# Side-chain swaps in a nanobody against a cold-shock domain protein

Target, a CSD domain-containing protein from FCB group bacteria: MTDEATTHATGTVEWFDAERGVGLISSDDGAAPCAVHAGTLRACGVASLAAGDRVRFQVRTEGGKRTATDLALLPAVQRWENEGGAVNPSA

Starting nanobody (VHH): DVQLQESGGGLVQAGGSLRLSCAASGSFTFSGYSGWWRQAPGKEREFVARIKKGGSTELADSVKGRFTISIDSAENTLALQMNRLKPEDTAVYYCFALGDDVYWGQGTQVTVSS

Predicted starting complex, target first:
């Protein structure tokens, strides 16, 4: 039982607001969603997050708020698998 | 810091309606990303509804056509109108709002009996 200990989790980015430097990640395991901050992304070498990105992260709980740490992108739909990038040209 | 407080939860019969409200402390104004999540016992938490920058709304597929999300500018509250409730809607409902951080409410229980 590890209430304070970091917990490994995987999840999906619900949204990320680059202007405010904050976003939300839903956990696959049914736990409460986690905030993610731009400072964490920089510390982990992650350039950006977008809605739908799959991530592995650890959870830190601070005063009842759940925050993602030690975050990495999982290899998922970020890879260019489809021909034709004109539909969504990197924007 | 911002504190959010939900109200309007309770026990309701299947097919009934409830309206949840979320109020914020201090000078916070609902004007951007905000919305509702819910968590049932033993189940994954799930997104319910959000209002995005520009005022557009997004609802989870499981509640489309039954739930409506809105901001009441006069009362400065975030509302979730829940119609045609089902036992599957039983959960703790949390409001959230974006300011300089993501703020969450304490949660309000909605129980839908068959």
């Amino acid at each position: 039982m590890t209430d304070e200990a970091t917990t490994h989790a995987t999840g999906t980015v619900e949204w990320f607001d680059a202007e405010r430097g904050v976003g939300l990640i839903s956990s696959d395991d049914g736990a409460a969603p986690c905030a993610v901050h731009a400072g964490t992304l920089r510390a982990c070498g992650v350039a950006s997050l977008a809605a739908g990105d799959r991530v592995r992260f650890q959870v830190r709980t601070e005063g009842g708020k759940r925050t993602a740490t030690d975050l990495a992108l999982l290899p998922a739909v970020q890879r260019w698998e489809n021909e034709g990038g004109a539909v969504n040209p990197s924007a | 810091d911002v504190q959010l407080q939900e109200s309007g939860g309770g026990l309701v019969q299947a097919g009934g309606s409830l309206r949840l409200s979320c109020a914020a402390s201090g000078s916070f104004t609902f004007s951007g990303y905000s919305g509702w999540w819910r968590q049932a016992p033993g189940k994954e938490r799930e997104f319910v509804a959000r209002i995005k920058k520009g005022g557009s709304t997004e609802l989870a597929d499981s509640v489309k056509g039954r739930f409506t999300i809105s901001i009441d500018s006069a009362e400065n509250t975030l509302a979730l109108q829940m119609n045609r409730l089902k036992p599957e809607d039983t959960a703790v409902y949390y409001c959230f709002a974006l300011g300089d951080d993501v703020y969450w409410g304490q949660g309000t229980q909605v129980t839908v009996s068959s």

Numbering runs sequentially along each chain, without an antibody scheme. Every structure and outcome here is computed, with binding judged from predicted complexes rather than measured.

The target site combines a hydrophobic strand surface (W15, V22, L24) with polar neighbours (E14, D17, E19, R20, H37, K65) and a loop spanning G30 to P33. The starting nanobody meets it with all three CDRs and several framework residues. Each variant is built on, and compared with, the best design so far, called the template.

## F96->V, L98->K and V102->E

In CDR3, F96 rests on target W15, L98 lies against target W15, R20 and V22, and V102 grazes the same patch. All told, this variant is predicted to bind the target more weakly. It has no reliable pose, though shrinking a ring and adding charges plausibly suits a hydrophobic surface poorly.

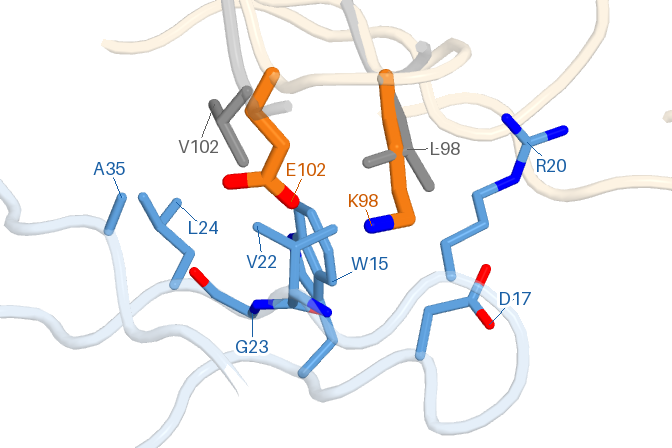
V102->E and L98->K overlaid on the earlier pose, with old side chains gray, new ones orange, and target residues including W15, V22 and L24 blue. Only one of the repeated predictions is pictured each time, with dashes for its possible hydrogen bonds; the discussion ignores those that don't recur across predictions.

## Y33->V

Y33 in CDR1 leans on target D17. Our model suggests that valine here has little effect on recognition of the target, so the template stays. V33 touches target W15 instead, perhaps an even trade.

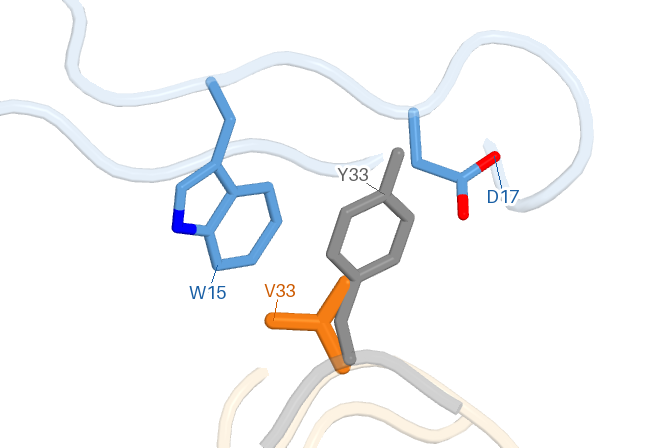
Y33->V beside target W15 and D17.

## Y33->R, F96->Y and D101->S

Binder Y33 and F96 contact target D17 and W15, respectively, while D101 in CDR3 hydrogen-bonds to target H37 and forms a salt bridge with target K65. The predicted affinity of this variant trails that of the template. Its pose is uncertain. Losing the D101 charge may matter, but the swaps cannot be separated.

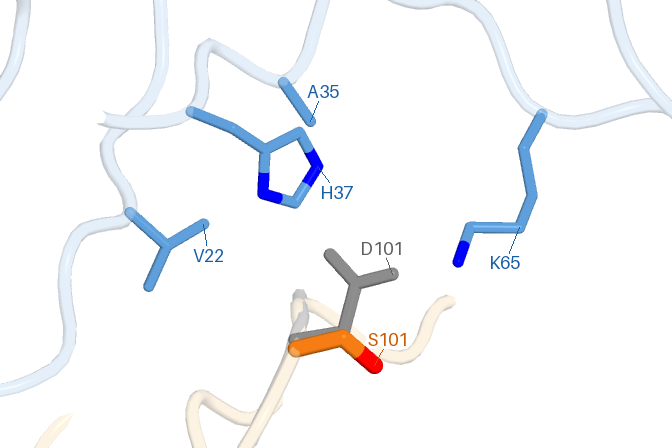
D101->S overlaid on the earlier pose, near target H37 and K65.

## L98->K

This swap changes only the CDR3 leucine that lies against target W15, R20 and V22. The L98->K variant is expected to bind more weakly. No dependable pose emerges; a likely cost is placing a positive charge against hydrophobic side chains and next to target R20.

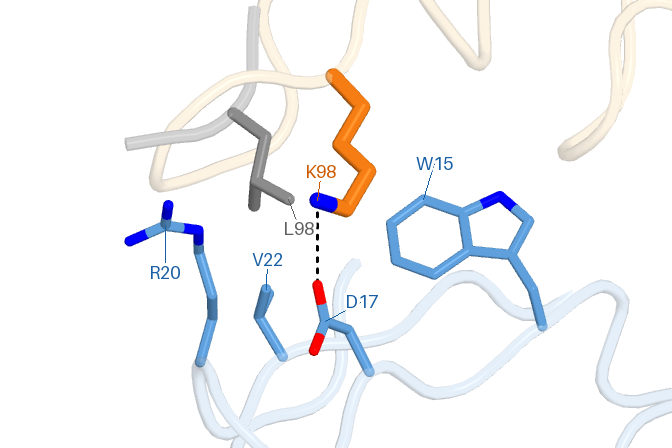
L98->K among target W15, D17, R20 and V22.

## Y33->H

Histidine replaces the CDR1 tyrosine that touches target D17. Our model suggests that recognition is about unchanged, and the template stays. The variant cannot be placed with confidence, so contacts offer no explanation.

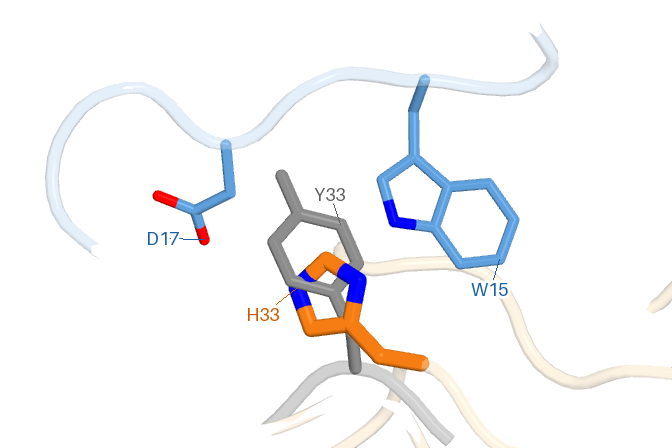
Y33->H beside target W15 and D17.

## S31->D, G54->D and F96->Y

Neither S31 in CDR1 nor G54 in CDR2 has a lasting target contact, while binder F96 rests on target W15. The predicted affinity conferred by these swaps exceeds that of the template, and all three carry forward.

D31 forms a salt bridge with target R20, Y96 covers target L24 as well as W15, and D54 finds no steady partner. Charge pairing and broader aromatic packing could both contribute, though this variant isolates neither.

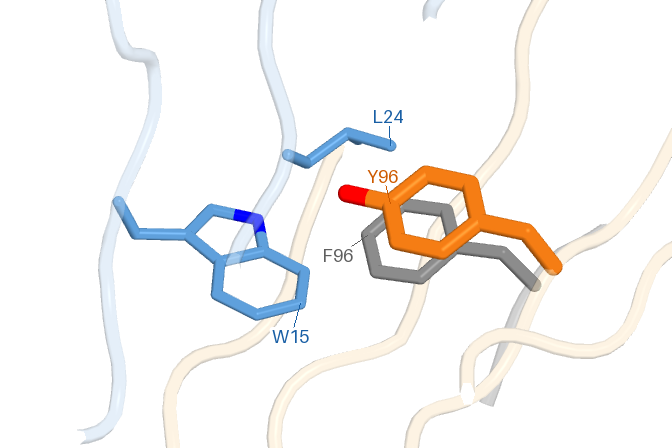
F96->Y with target W15 and L24.

## D31->G, G99->D and D100->R

Binder D31 pairs with target R20, which also hydrogen-bonds to the backbone of G99 in CDR3; neighbouring D100 has no regular partner. All told, this variant binds more weakly in the prediction.

G31 and D99 make no lasting contact, and R100 only brushes target V22 and H37. Binder K53 also loses its salt bridge to target E19, and binder L98 its contact with target D17. Releasing R20 probably accounts for part of the decline.

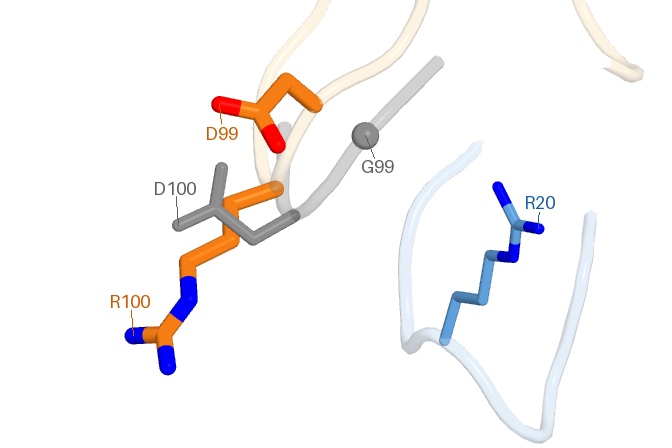
D100->R and G99->D near target R20.

## G99->Y

Binder G99, whose backbone bonds to target R20, now changes alone. Our model suggests that tyrosine here hinders recognition of the target.

Y99 lies against R20 in place of the hydrogen bond. Binder L98 trades target D17 and R20 for G23 and L24, and framework W37 leaves target S26. In this template, glycine may permit a loop shape that a bulky residue disturbs.

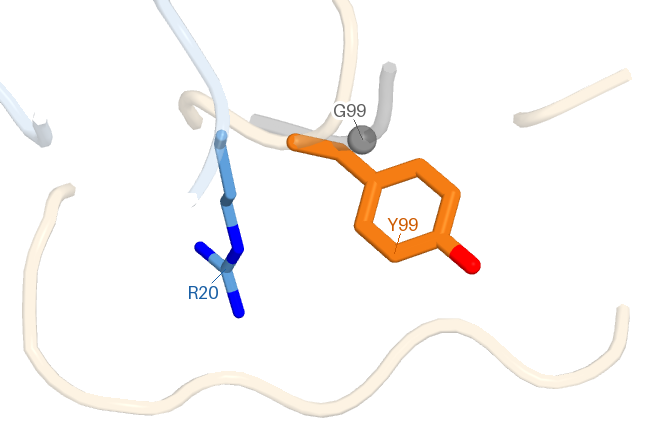
G99->Y beside target R20.

## D31->T, K53->R and V102->L

Binder D31 and K53 (CDR2) form salt bridges with target R20 and E19, respectively, and binder V102 sits against target W15 and A35. The computed affinity of this variant falls short of the template's. Without a trustworthy pose the cause stays open, although D31->T removes a paired charge while the other swaps are chemically conservative.

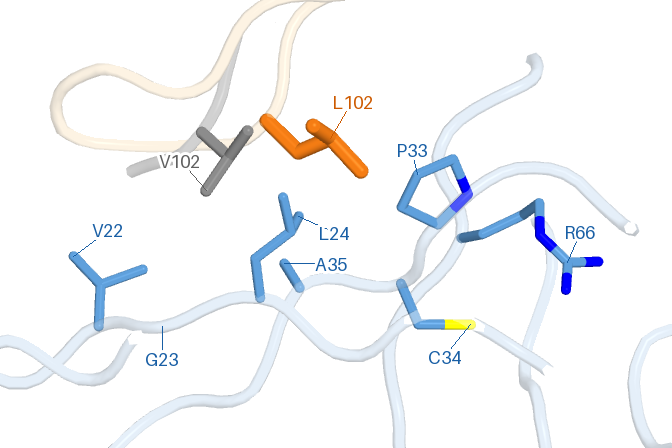
V102->L with target residues including V22, L24 and A35.

## D31->Y

Tyrosine replaces the CDR1 aspartate paired with target R20. The D31->Y variant is predicted to bind more weakly. Y31 still hydrogen-bonds to R20 and rests against it, while binder L98 loses target D17. A neutral contact apparently cannot stand in for the charge pair.

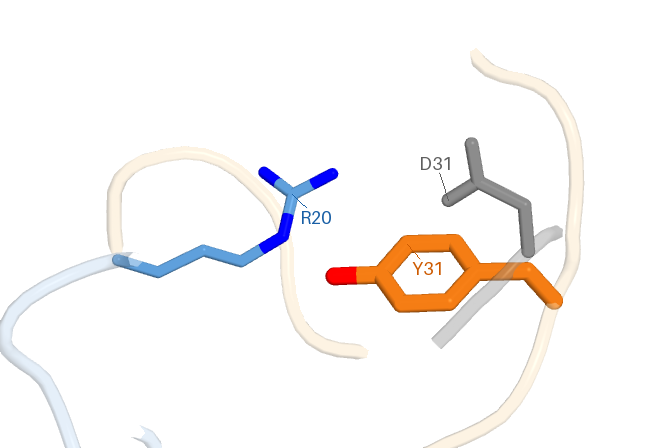
D31->Y beside target R20.

## D31->T

The same binder aspartate, the partner of target R20, becomes a small polar residue. Our model suggests that D31->T hinders recognition. T31 scarcely reaches R20, and binder L98 again loses target D17. With both small and large neutral residues falling short, the negative charge looks like the useful feature.

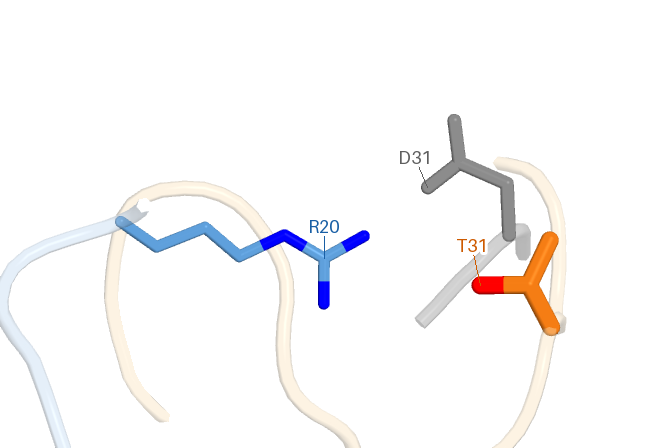
D31->T beside target R20.

## Y96->F, G99->Y and V102->Q

In CDR3, Y96 covers target W15 and L24, the G99 backbone bonds to target R20, and V102 touches target W15 and A35. The predicted affinity roughly equals that of the template, which is retained.

The pose shifts. F96 meets target L24 and P33, and Y99 meets target R20. Q102 lies against target A35 and K65 and hydrogen-bonds to target T67 and the R66 backbone. Binder Y33 gains target E14 and L24, while the framework loses contacts with target S26 and G30. Gains seem to offset losses, which may be why G99->Y is tolerated in this company.

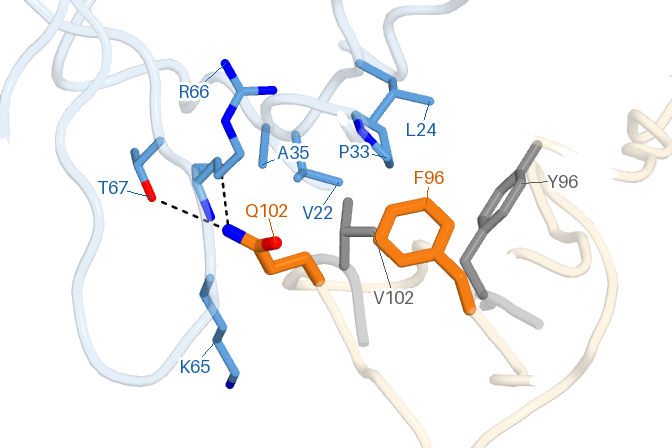
V102->Q and Y96->F with target residues including L24, P33, R66 and T67.

## Y33->F, R50->Y and D101->E

Binder Y33 touches target W15 and D17, R50 in CDR2 pairs with target E14, and binder D101 holds target H37 and K65. All told, this variant is predicted to bind far more weakly. No credible pose is found. Removing the R50 charge and lengthening the acid at 101 are plausible causes, neither tested alone.

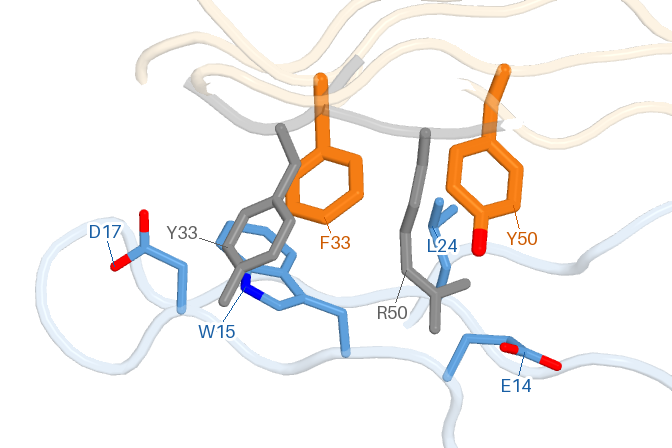
Y33->F and R50->Y near target E14, W15, D17 and L24.

## D31->E, G99->Q and D101->S

Binder D31 and G99 both engage target R20, and binder D101 engages target H37 and K65. Our model suggests that these swaps together impair recognition. The pose is unresolved, so it is unclear whether glutamate could serve at 31. Both variants containing D101->S fare worse, which hints that this acid matters.

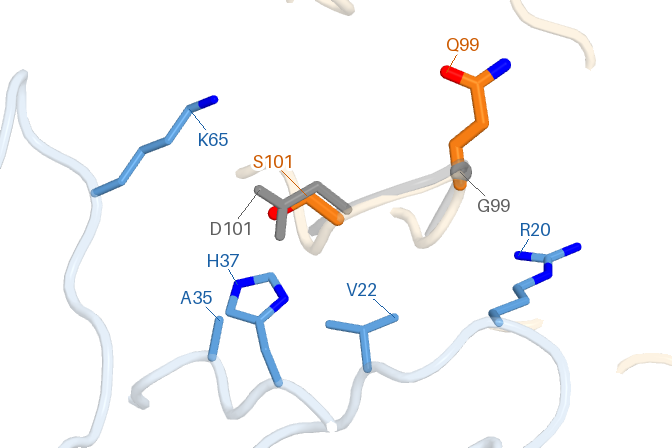
D101->S and G99->Q near target R20, H37 and K65.

## L98->M

Binder L98 nestles among target W15, D17, R20 and V22, with a backbone hydrogen bond to R20. The modelled affinity conferred by L98->M exceeds that of the template, and the swap is kept.

M98 has the same neighbours without that backbone bond, and binder Y96 gains a hydrogen bond to target W15. Methionine is flexible and, unlike lysine, uncharged, so it may fit this patch while letting Y96 settle.

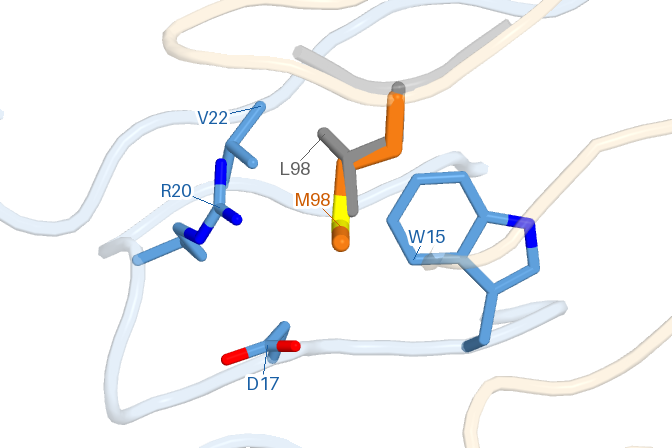
L98->M among target W15, D17, R20 and V22.

## Y33->V on the M98 template

In this template, binder Y33 rests on target W15. All told, the Y33->V variant is predicted to bind more strongly, and it becomes the template.

V33 also touches W15, so contacts alone do not explain the gain. When the same swap is neutral in the starting design, it costs a contact with target D17; here there is none to lose, which may tip the balance.

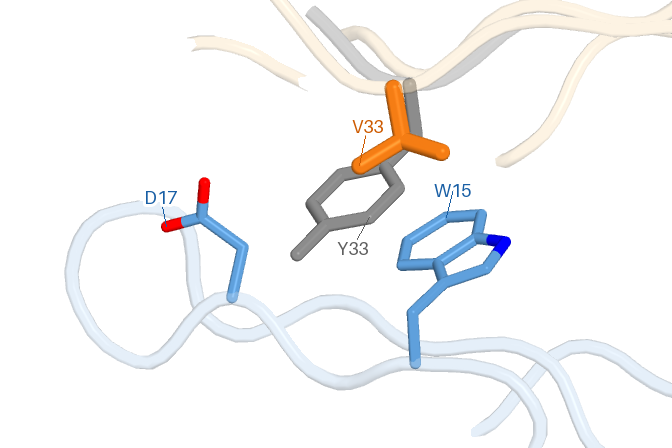
Y33->V with target W15 and D17.

## G32->L, R50->K and Y96->I

G32 in CDR1 has no stable contact, binder R50 pairs with target E14, and binder Y96 covers target W15 and L24 while hydrogen-bonding to W15. Our model suggests that these swaps severely hinder recognition.

L32 reaches target R20, and K50 keeps the E14 salt bridge and bonds to that residue's backbone, but I96 touches only target P33. Binder M98 gains target G23, while binder K53 loses a salt bridge to target D17. Losing the ring against W15 is a likely cost, though no swap is isolated.

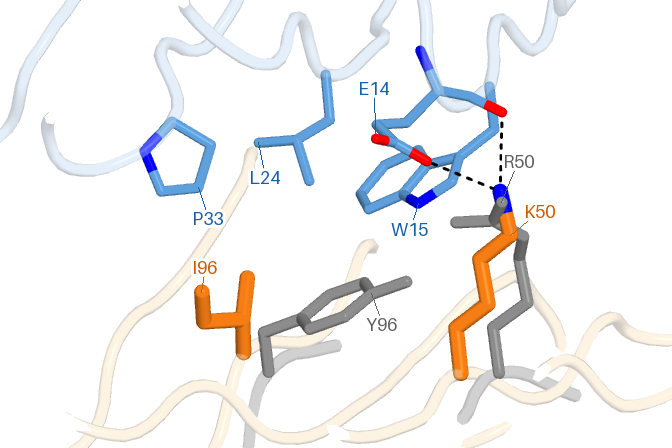
Y96->I and R50->K near target E14, W15, L24 and P33.

## The design with S31->D, Y33->V, G54->D, F96->Y and L98->M

The best design carries these five swaps. It is predicted to bind far better than the starting nanobody, and its interface is modelled with confidence.

Final sequence: DVQLQESGGGLVQAGGSLRLSCAASGSFTFDGVSGWWRQAPGKEREFVARIKKDGSTELADSVKGRFTISIDSAENTLALQMNRLKPEDTAVYYCYAMGDDVYWGQGTQVTVSS

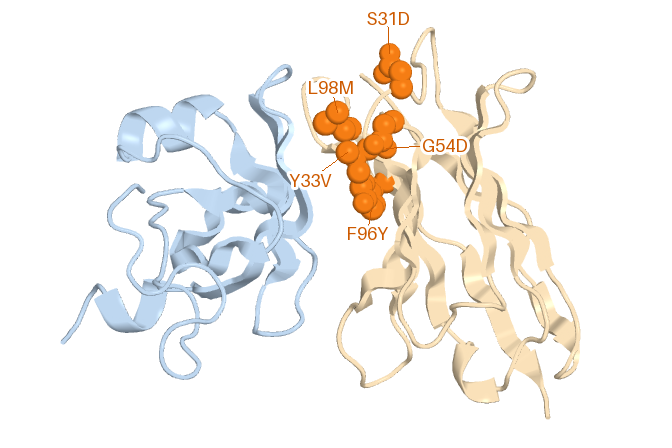
The whole final complex, with the target pale blue, the binder pale orange and the side chains that differ from the start as orange spheres.

## What this target wants from a binder

The predictions favor uncharged side chains around target W15, V22 and L24: tyrosine at binder position 96, methionine at 98 and, once the other retained swaps are present, valine at 33. Binder V102 and W104 complete this cover, while framework W37, E44 and R45 meet the target loop from G30 to P33.

Around that core they favor complementary charges. Aspartate at binder position 31, facing target R20, has the clearest support. Binder R50 pairs with target E14, binder K53 with target D17 and E19, and binder D101 with target K65 and H37, although these positions change only in combinations. Binder D54 has no demonstrated role.

The predictions argue against lysine at binder position 98 and a neutral residue at 31. Less directly, they disfavor losing the ring at 96 or the charges at 50 and 101. Glycine is the safer choice at 99, where tyrosine breaks even only with accompanying swaps and a shifted pose.